The target was 7,8-dihydroneopterin aldolase.

Target sequence: MAGWMTVELKGLRFFAEHGMYAEEKKVGNEFEVDVIVNYKAPKKTISSIEETVNYVEIYRILEEEFKVRKLLLETLAMQICDKIQHVFPDIRNISISIKKINPPITNFTGYVGITYTKEFK

Starting minibinder sequence: GKNVAKRLVRKIKRTLEEDPDSEFAGASEDTRQRLMIMLKFYAGRNISEYSEKIKQLIIDKLRDFFKQNGLEDLFEKFYKQAQ

Modelled complex:
């Protein structure tokens, strides 16, 4: 029976224009992103990067997807998920958390955000 | 002129890049890193062409970031220099 491997990218920070407000398109906001990916580990001990889900490539996908403004964080998360799965088709599940830090809500300190979790096969 | 936001972004970014330990000694590495991300975003924009409302929002976002991280006096120093 094969084990599971979890790849984590946590606490990632981006500044981008996502959101519904016109001012967000110009001023932007800070975002914190967590990505957790699970895949079945091979029976033999992994000895090369090609046998893994490469977190450098996941980060590159995140960077590129964050450049394109979305009105909804849900859309962004679902599109990131689809892109990661396309590059790594053997992934069994993905969890993506996107938090907008200190959003433009009167008297609000903290974050608002979403988590999208998808299982494959 | 009326390019206070642009001058403010430039001055803070330059100080953080060239001499962080003089003005930003009290800021954590996380704070410095988060601030640099914000400043690179704004520096990549043509701020001088924004409306005065949008320029003020940039100033306010920076002020709020400094205040939230205990650096409000430092922000006001930069702001005064950018006037």
């Amino acid at each position: 029976m094969a084990g599971w491997m979890t790849v984590e990218l946590k606490g990632l920070r981006f500044f981008a224009e996502h959101g519904m407000y016109a001012e967000e398109k110009k001023v932007g906001n800070e975002f914190e992103v967590d990505v957790i990916v699970n895949y079945k580990a091979p029976k033999k001990t992994i000895s090369s990067i090609e046998e893994t889900v490469n977190y450098v490539e996941i980060y590159r996908i995140l960077e590129e997807e964050f450049k394109v403004r979305k009105l909804l964080l849900e859309t962004l998360a679902m599109q990131i998920c689809d892109k990661i799965q396309h590059v790594f088709p053997d992934i069994r599940n993905i969890s993506i958390s996107i938090k907008k830090i200190n959003p433009p809500i009167t008297n609000f300190t903290g974050y608002v955000g979403i988590t999208y979790t998808k299982e494959f096969k | 002129g009326k390019n206070v936001a642009k001058r403010l972004v430039r001055k803070i970014k330059r100080t953080l890049e060239e001499d962080p330990d003089s003005e930003f000694a009290g800021a954590s590495e996380d704070t410095r890193q988060r601030l640099m991300i914000m400043l690179k975003f704004y520096a990549g924009r043509n701020i001088s062409e924004y409306s005065e409302k949008i320029k003020q929002l940039i100033i306010d976002k920076l002020r709020d970031f400094f205040k939230q991280n205990g650096l409000e006096d430092l922000f006001e120093k930069f702001y005064k220099q950018a006037q």

Nothing was measured in a laboratory: every structure and every effect was a computed prediction.

The first candidate changed the binder's Phe41 to Lys, Tyr42 to Val and Ile58 to Leu. Predicted binding was weaker. On helix 2, Phe41 had lain against the target's Phe15, Ala16, Glu17 and Gly28, while Tyr42 had packed against target Phe15 and Val27 and hydrogen-bonded to the Val27 backbone. Ile58, on helix 3, had only grazed that valine. The candidate could not be placed reliably, but losing two aromatic rings was a plausible cause.

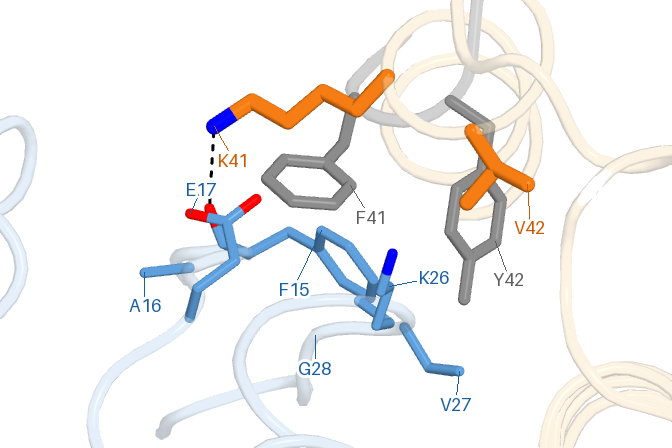
Phe41 to Lys and Tyr42 to Val, with old side chains in gray, new ones in orange, and target residues including Phe15 and Val27 in blue. Dashes in these pictures mark polar contacts in a single prediction; the discussion ignores those that don't recur across predictions.

Arg34 to Glu, Tyr42 to Glu and Ile58 to Phe together decreased predicted affinity sharply. Arg34, on helix 2, had formed a salt bridge with target Glu30 and rested against target Arg13 despite their like charges. No dependable binding geometry emerged. A glutamate at 34 might have repelled Glu30, although its effect could not be separated from the other edits.

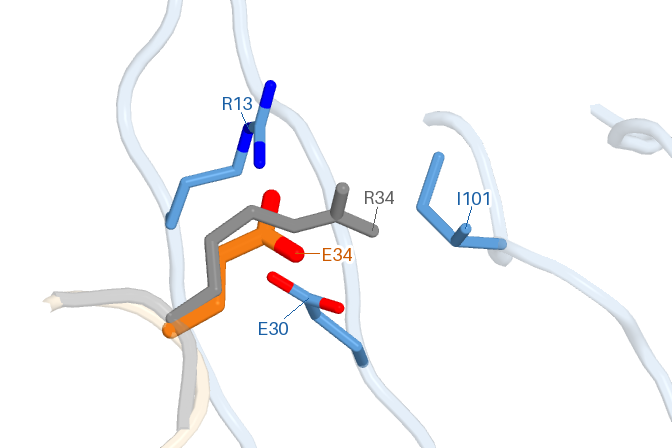
Arg34 to Glu, overlaid on the earlier pose, with target Arg13, Glu30 and Ile101.

With Arg34 to Tyr alone, predicted affinity decreased. The new contacts were uncertain, but a neutral ring could not reproduce the salt bridge to target Glu30, which suggested that bulk was no substitute for positive charge.

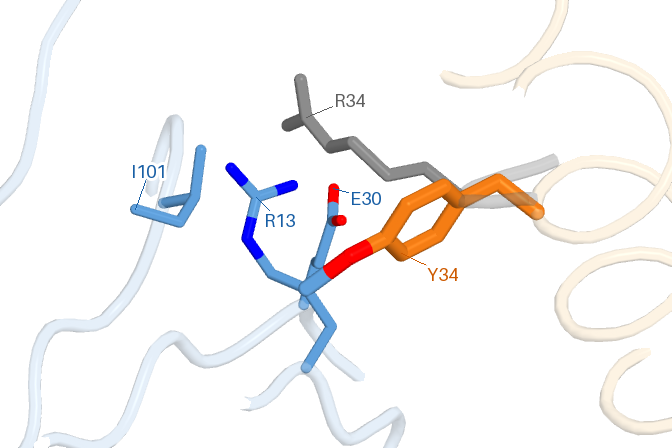
Arg34 to Tyr beside target Arg13, Glu30 and Ile101.

The next candidate combined Phe41 to Gln with Tyr42 to His, and predicted binding was much weaker. Its position on the target was unresolved. The smaller, more polar pair probably covered target Phe15 and Val27 less well, and histidine may have been too short to keep the backbone hydrogen bond.

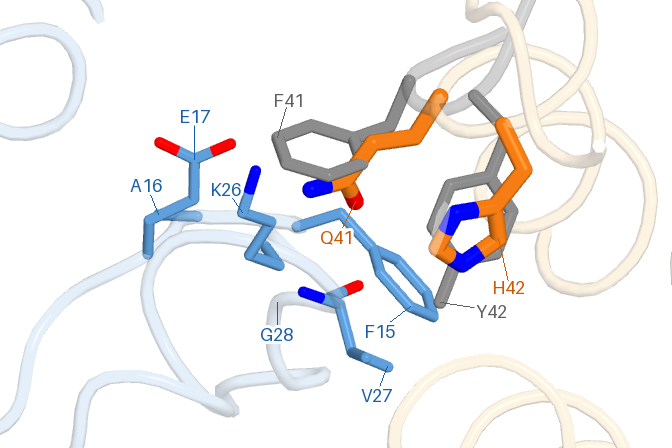
Phe41 to Gln and Tyr42 to His near target Phe15, Glu17 and Val27.

Changing Lys61 to His on helix 3 caused a large decrease in predicted affinity. The lysine had laid its hydrocarbon stem against target Val27 and hydrogen-bonded to target Asn29. A short, rigid histidine may have been unable to do both, though there was no trustworthy model of the complex to confirm this.

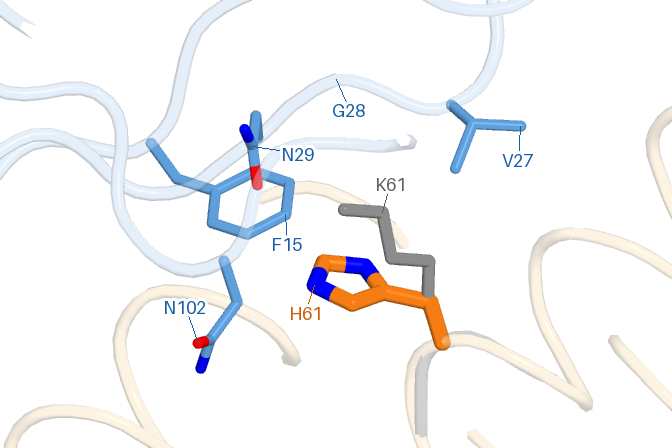
Lys61 to His, overlaid on the earlier pose, with target Phe15, Val27 and Asn29.

Lys61 to Gly also made predicted binding much weaker. Again the binder had no well-defined placement. Glycine left no side chain to meet target Val27 or Asn29 and may have loosened the helix. Both replacements were consistent with a need for lysine's reach or charge.

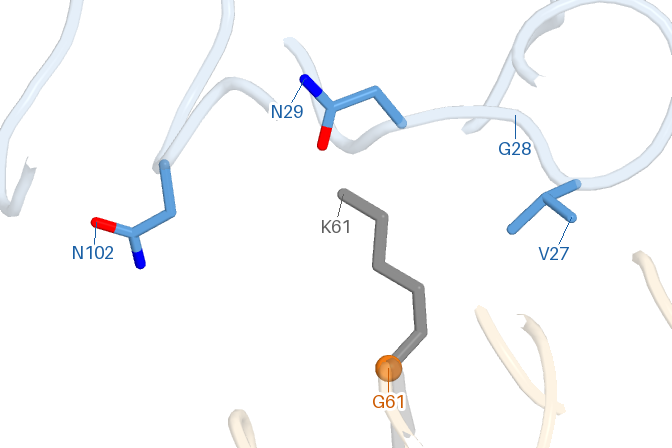
Lys61 to Gly, overlaid on the earlier pose, with target Val27, Gly28 and Asn29.

After the edit Gln68 to Asp, predicted affinity decreased greatly. Gln68, further along helix 3, had hydrogen-bonded to Asn102 in a target loop. Aspartate is shorter, carries a negative charge and lacks the amide's hydrogen-bond donor. Any of these could have mattered, and the modelled complex was too uncertain to distinguish them.

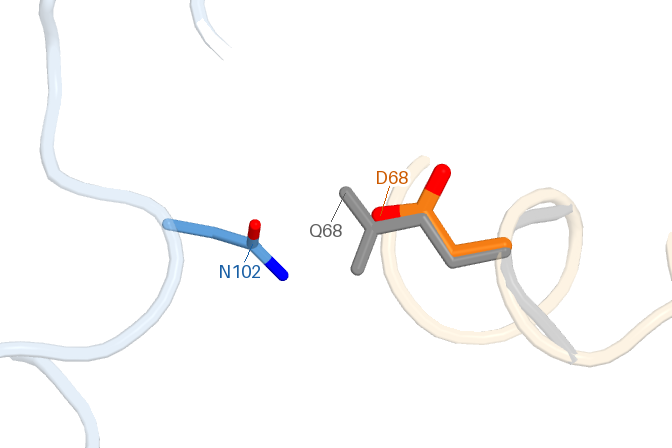
Gln68 to Asp, overlaid on the earlier pose, with target Asn102.

Phe41 to Met, Ile54 to Phe and Ile58 to Val left predicted affinity about the same. Met41 gave up the ring's broad contact and only brushed target Val27 and Gly28. On helix 3, however, Phe54 spread from target Lys26 onto Ala22 and Glu23, and Val58 settled against target Val27. The binder's Tyr50 also gained a hydrogen bond to the backbone of target Lys26. These gains may have offset the loss. The starting sequence remained the working design.

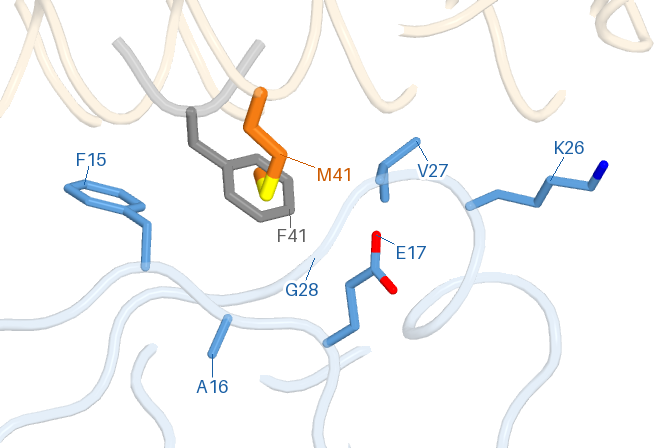
Phe41 to Met among target Phe15, Val27 and Gly28.

Ile37 to Met, Phe41 to Arg and Lys53 to Arg made predicted binding stronger. On helix 2, Met37 met target Phe14, whereas isoleucine had met Arg13 and Phe15. Arg41 still lay against target Phe15, hydrogen-bonded to its backbone and formed a salt bridge with target Glu17. On helix 3, Arg53 scarcely reached target Glu23, the lysine's former salt-bridge partner. This comparison could not single out one edit, and all three entered the working design.

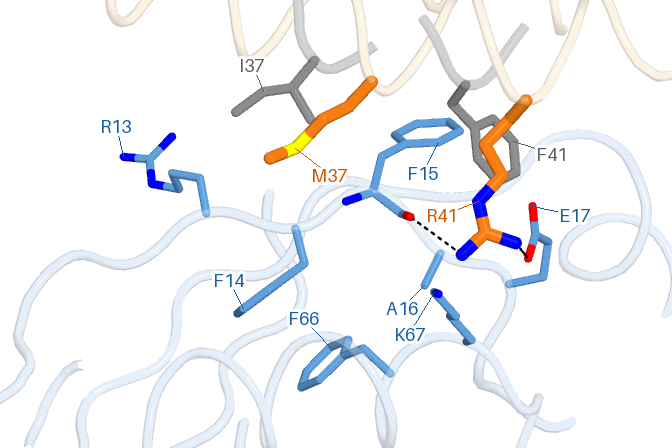
Phe41 to Arg and Ile37 to Met near target Arg13, Phe14, Phe15 and Glu17.

Tyr79 to Leu, on helix 4, decreased predicted affinity. The tyrosine had made no persistent contact with the target, and the candidate's placement was unreliable, so contacts did not explain the result. An effect on the binder's own fold was possible.

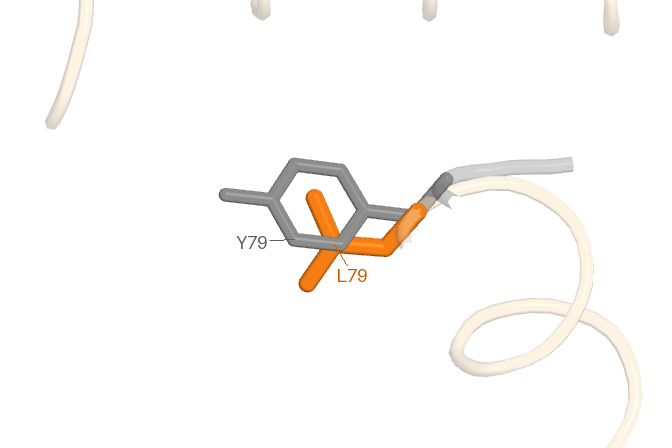
Tyr79 to Leu, with no target residue near enough to be drawn.

The next edit, Arg41 to Phe, restored the original residue and greatly increased predicted affinity. The arginine's salt bridge and hydrogen bond disappeared, as did a hydrogen bond from the binder's Arg45 to the backbone of target Lys26. In exchange, the ring covered target Phe15, Ala16, Glu17, Val27 and Gly28. Broad aromatic packing apparently suited this patch better than polar links, implying that the earlier triple edit had gained in spite of Arg41. The working design now carried Phe41 alongside Met37 and Arg53.

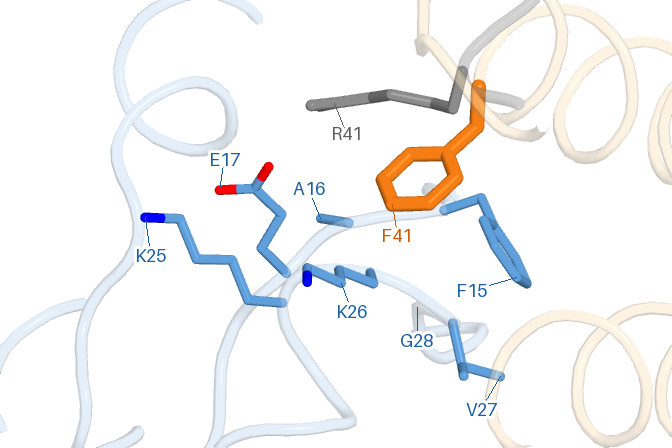
Arg41 to Phe among target Phe15, Ala16, Glu17, Val27 and Gly28.

With Asp30 to Asn, Tyr50 to Met and Ile54 to Glu, predicted binding was much weaker. Neither residue at binder position 30 held a lasting contact, and the loop residue Met50 leaned on target Lys26 as tyrosine had. Glu54 kept the isoleucine's contacts with target Lys26 and Val27 but lost the one with Glu23. Placing a carboxylate near that acid and a nonpolar valine was a possible cause, though it was not tested alone.

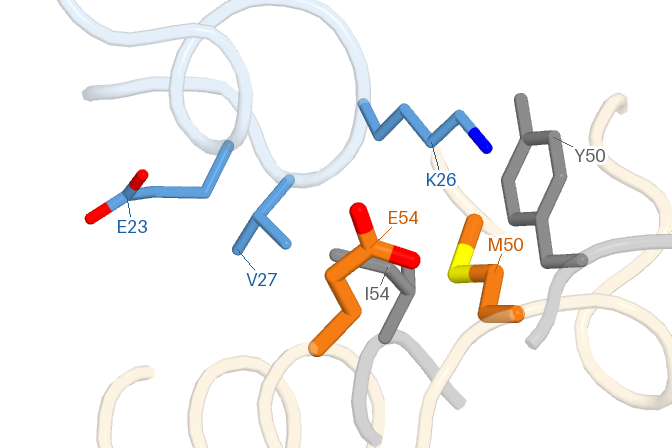
Ile54 to Glu and Tyr50 to Met beside target Glu23, Lys26 and Val27.

Phe78 to Tyr produced no appreciable change in predicted affinity. Neither ring engaged the target steadily from this helix 4 position, so the added hydroxyl presumably had little to offer. The edit was not retained.

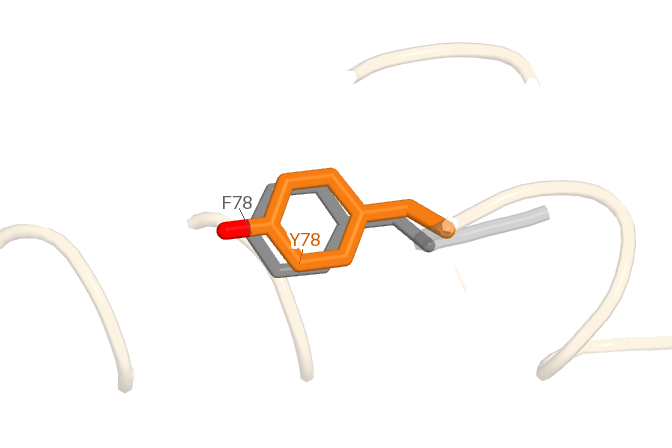
Phe78 to Tyr, with no target residue near enough to be drawn.

A candidate bearing Arg34 to Ala, Phe41 to Tyr and Arg45 to Phe showed a steep decrease in predicted affinity. It lacked the arginines that had paired with target Glu30 and, from loop position 45, with target Glu17. It also added a hydroxyl to the closely packed ring at 41. The lost salt bridges were a reasonable explanation, but no reliable complex was available to support it.

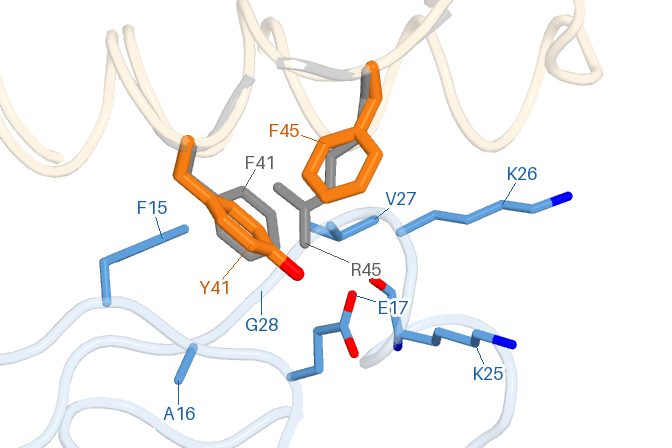
Phe41 to Tyr and Arg45 to Phe, overlaid on the earlier pose, with target Phe15, Glu17 and Val27.

Reverting Met37 to Ile left predicted binding essentially unchanged. Isoleucine kept the contacts that methionine now made with target Arg13 and Phe14 and added Phe15, while the binder's Arg45 gained a hydrogen bond to the backbone of target Lys25. Met37 stayed in the working design. Because this candidate differed from the start only by Lys53 to Arg, it pointed to Arg53 as the main source of the gain so far.

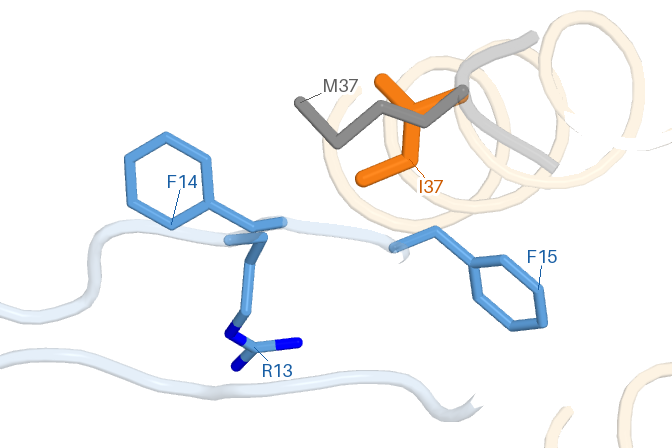
Met37 to Ile beside target Arg13, Phe14 and Phe15.

When Met37 to Leu was paired with Asp64 to Ser, predicted affinity increased. Leu37 stayed against target Arg13 but no longer met Phe14, and the binder's Asp30 gained a salt bridge to that same arginine. Position 64, on helix 3, had no regular target contact before or after. The new charge pair may have helped, although neither edit could be credited alone. Both joined the working design.

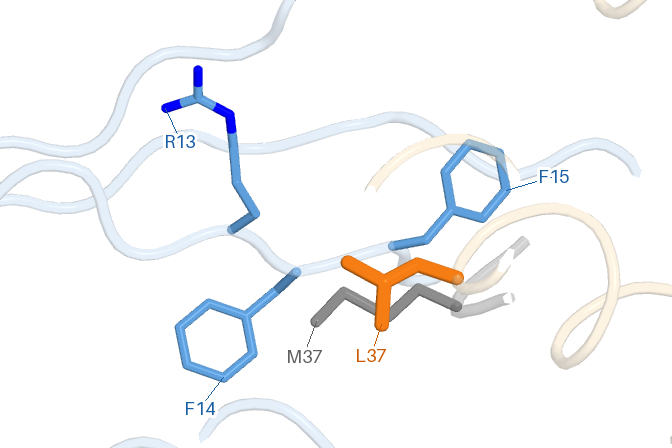
Met37 to Leu beside target Arg13, Phe14 and Phe15.

Arg34 to Leu made predicted binding far weaker. Leucine packed against target Arg13 and Glu30 but could not form the salt bridge. Elsewhere, the binder's Leu37 lost contact with target Arg13, while Phe41 gained contact with target Val27. As with tyrosine at this position, a neutral side chain seemed unable to replace the attraction to Glu30, even though it removed the like charge beside Arg13.

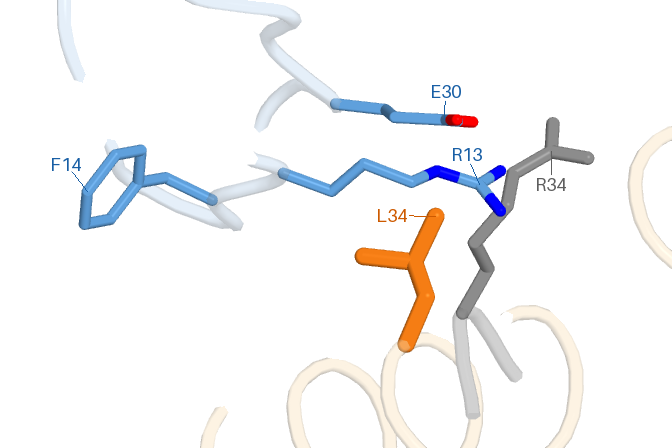
Arg34 to Leu near target Arg13, Phe14 and Glu30.

Arg34 to Gly with Tyr42 to Gly strongly decreased predicted affinity. The edits removed both the partner of target Glu30 and a ring that had covered target Phe15 and Val27. Two glycines may also have destabilized helix 2, and no convincing bound arrangement was found. Neither edit was kept.

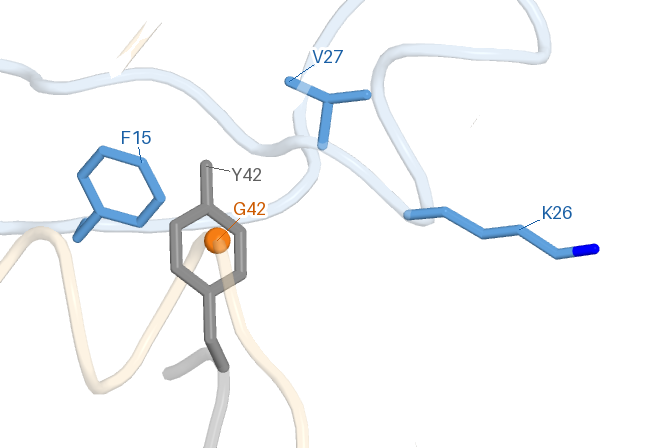
Tyr42 to Gly, overlaid on the earlier pose, with target Phe15, Lys26 and Val27.

The best design overall carried Ile37 to Leu, Lys53 to Arg and Asp64 to Ser. Its predicted binding was much stronger than that of the start, and its interface was modelled with confidence.

Final sequence: GKNVAKRLVRKIKRTLEEDPDSEFAGASEDTRQRLMLMLKFYAGRNISEYSERIKQLIIDKLRSFFKQNGLEDLFEKFYKQAQ

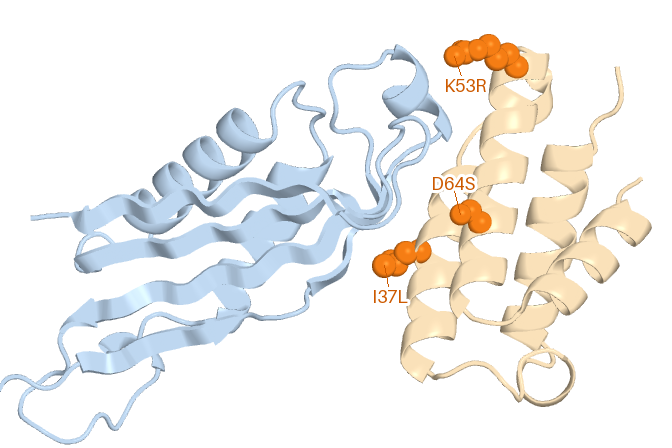
The final complex, with the target in pale blue, the binder in pale orange and the side chains that differ from the start as orange spheres.

The predictions favored a binder that covered the target's Phe15 and Val27 with aromatic and aliphatic side chains. Helix 2 supplied Met38, Phe41 and Tyr42, the last adding a backbone hydrogen bond, and helix 3 supplied Ile54, Leu57 and Ile58. Phenylalanine was much preferred to arginine at 41, whereas position 37 accepted several nonpolar residues.

Around this center, the predictions favored complementary polar groups. The binder's Arg34, Arg45 and Arg53 paired with target Glu30, Glu17 and Glu23, respectively, and its Asp30 paired with target Arg13. The long Lys61 lay against target Phe15 and Val27, and the amide of Gln68 reached target Asn102. Single edits argued against neutral residues at 34, histidine or glycine at 61, aspartate at 68 and leucine at 79, even though 79 lay outside the interface. Combined edits argued, less directly, against replacing Tyr42 or placing an acid at 54.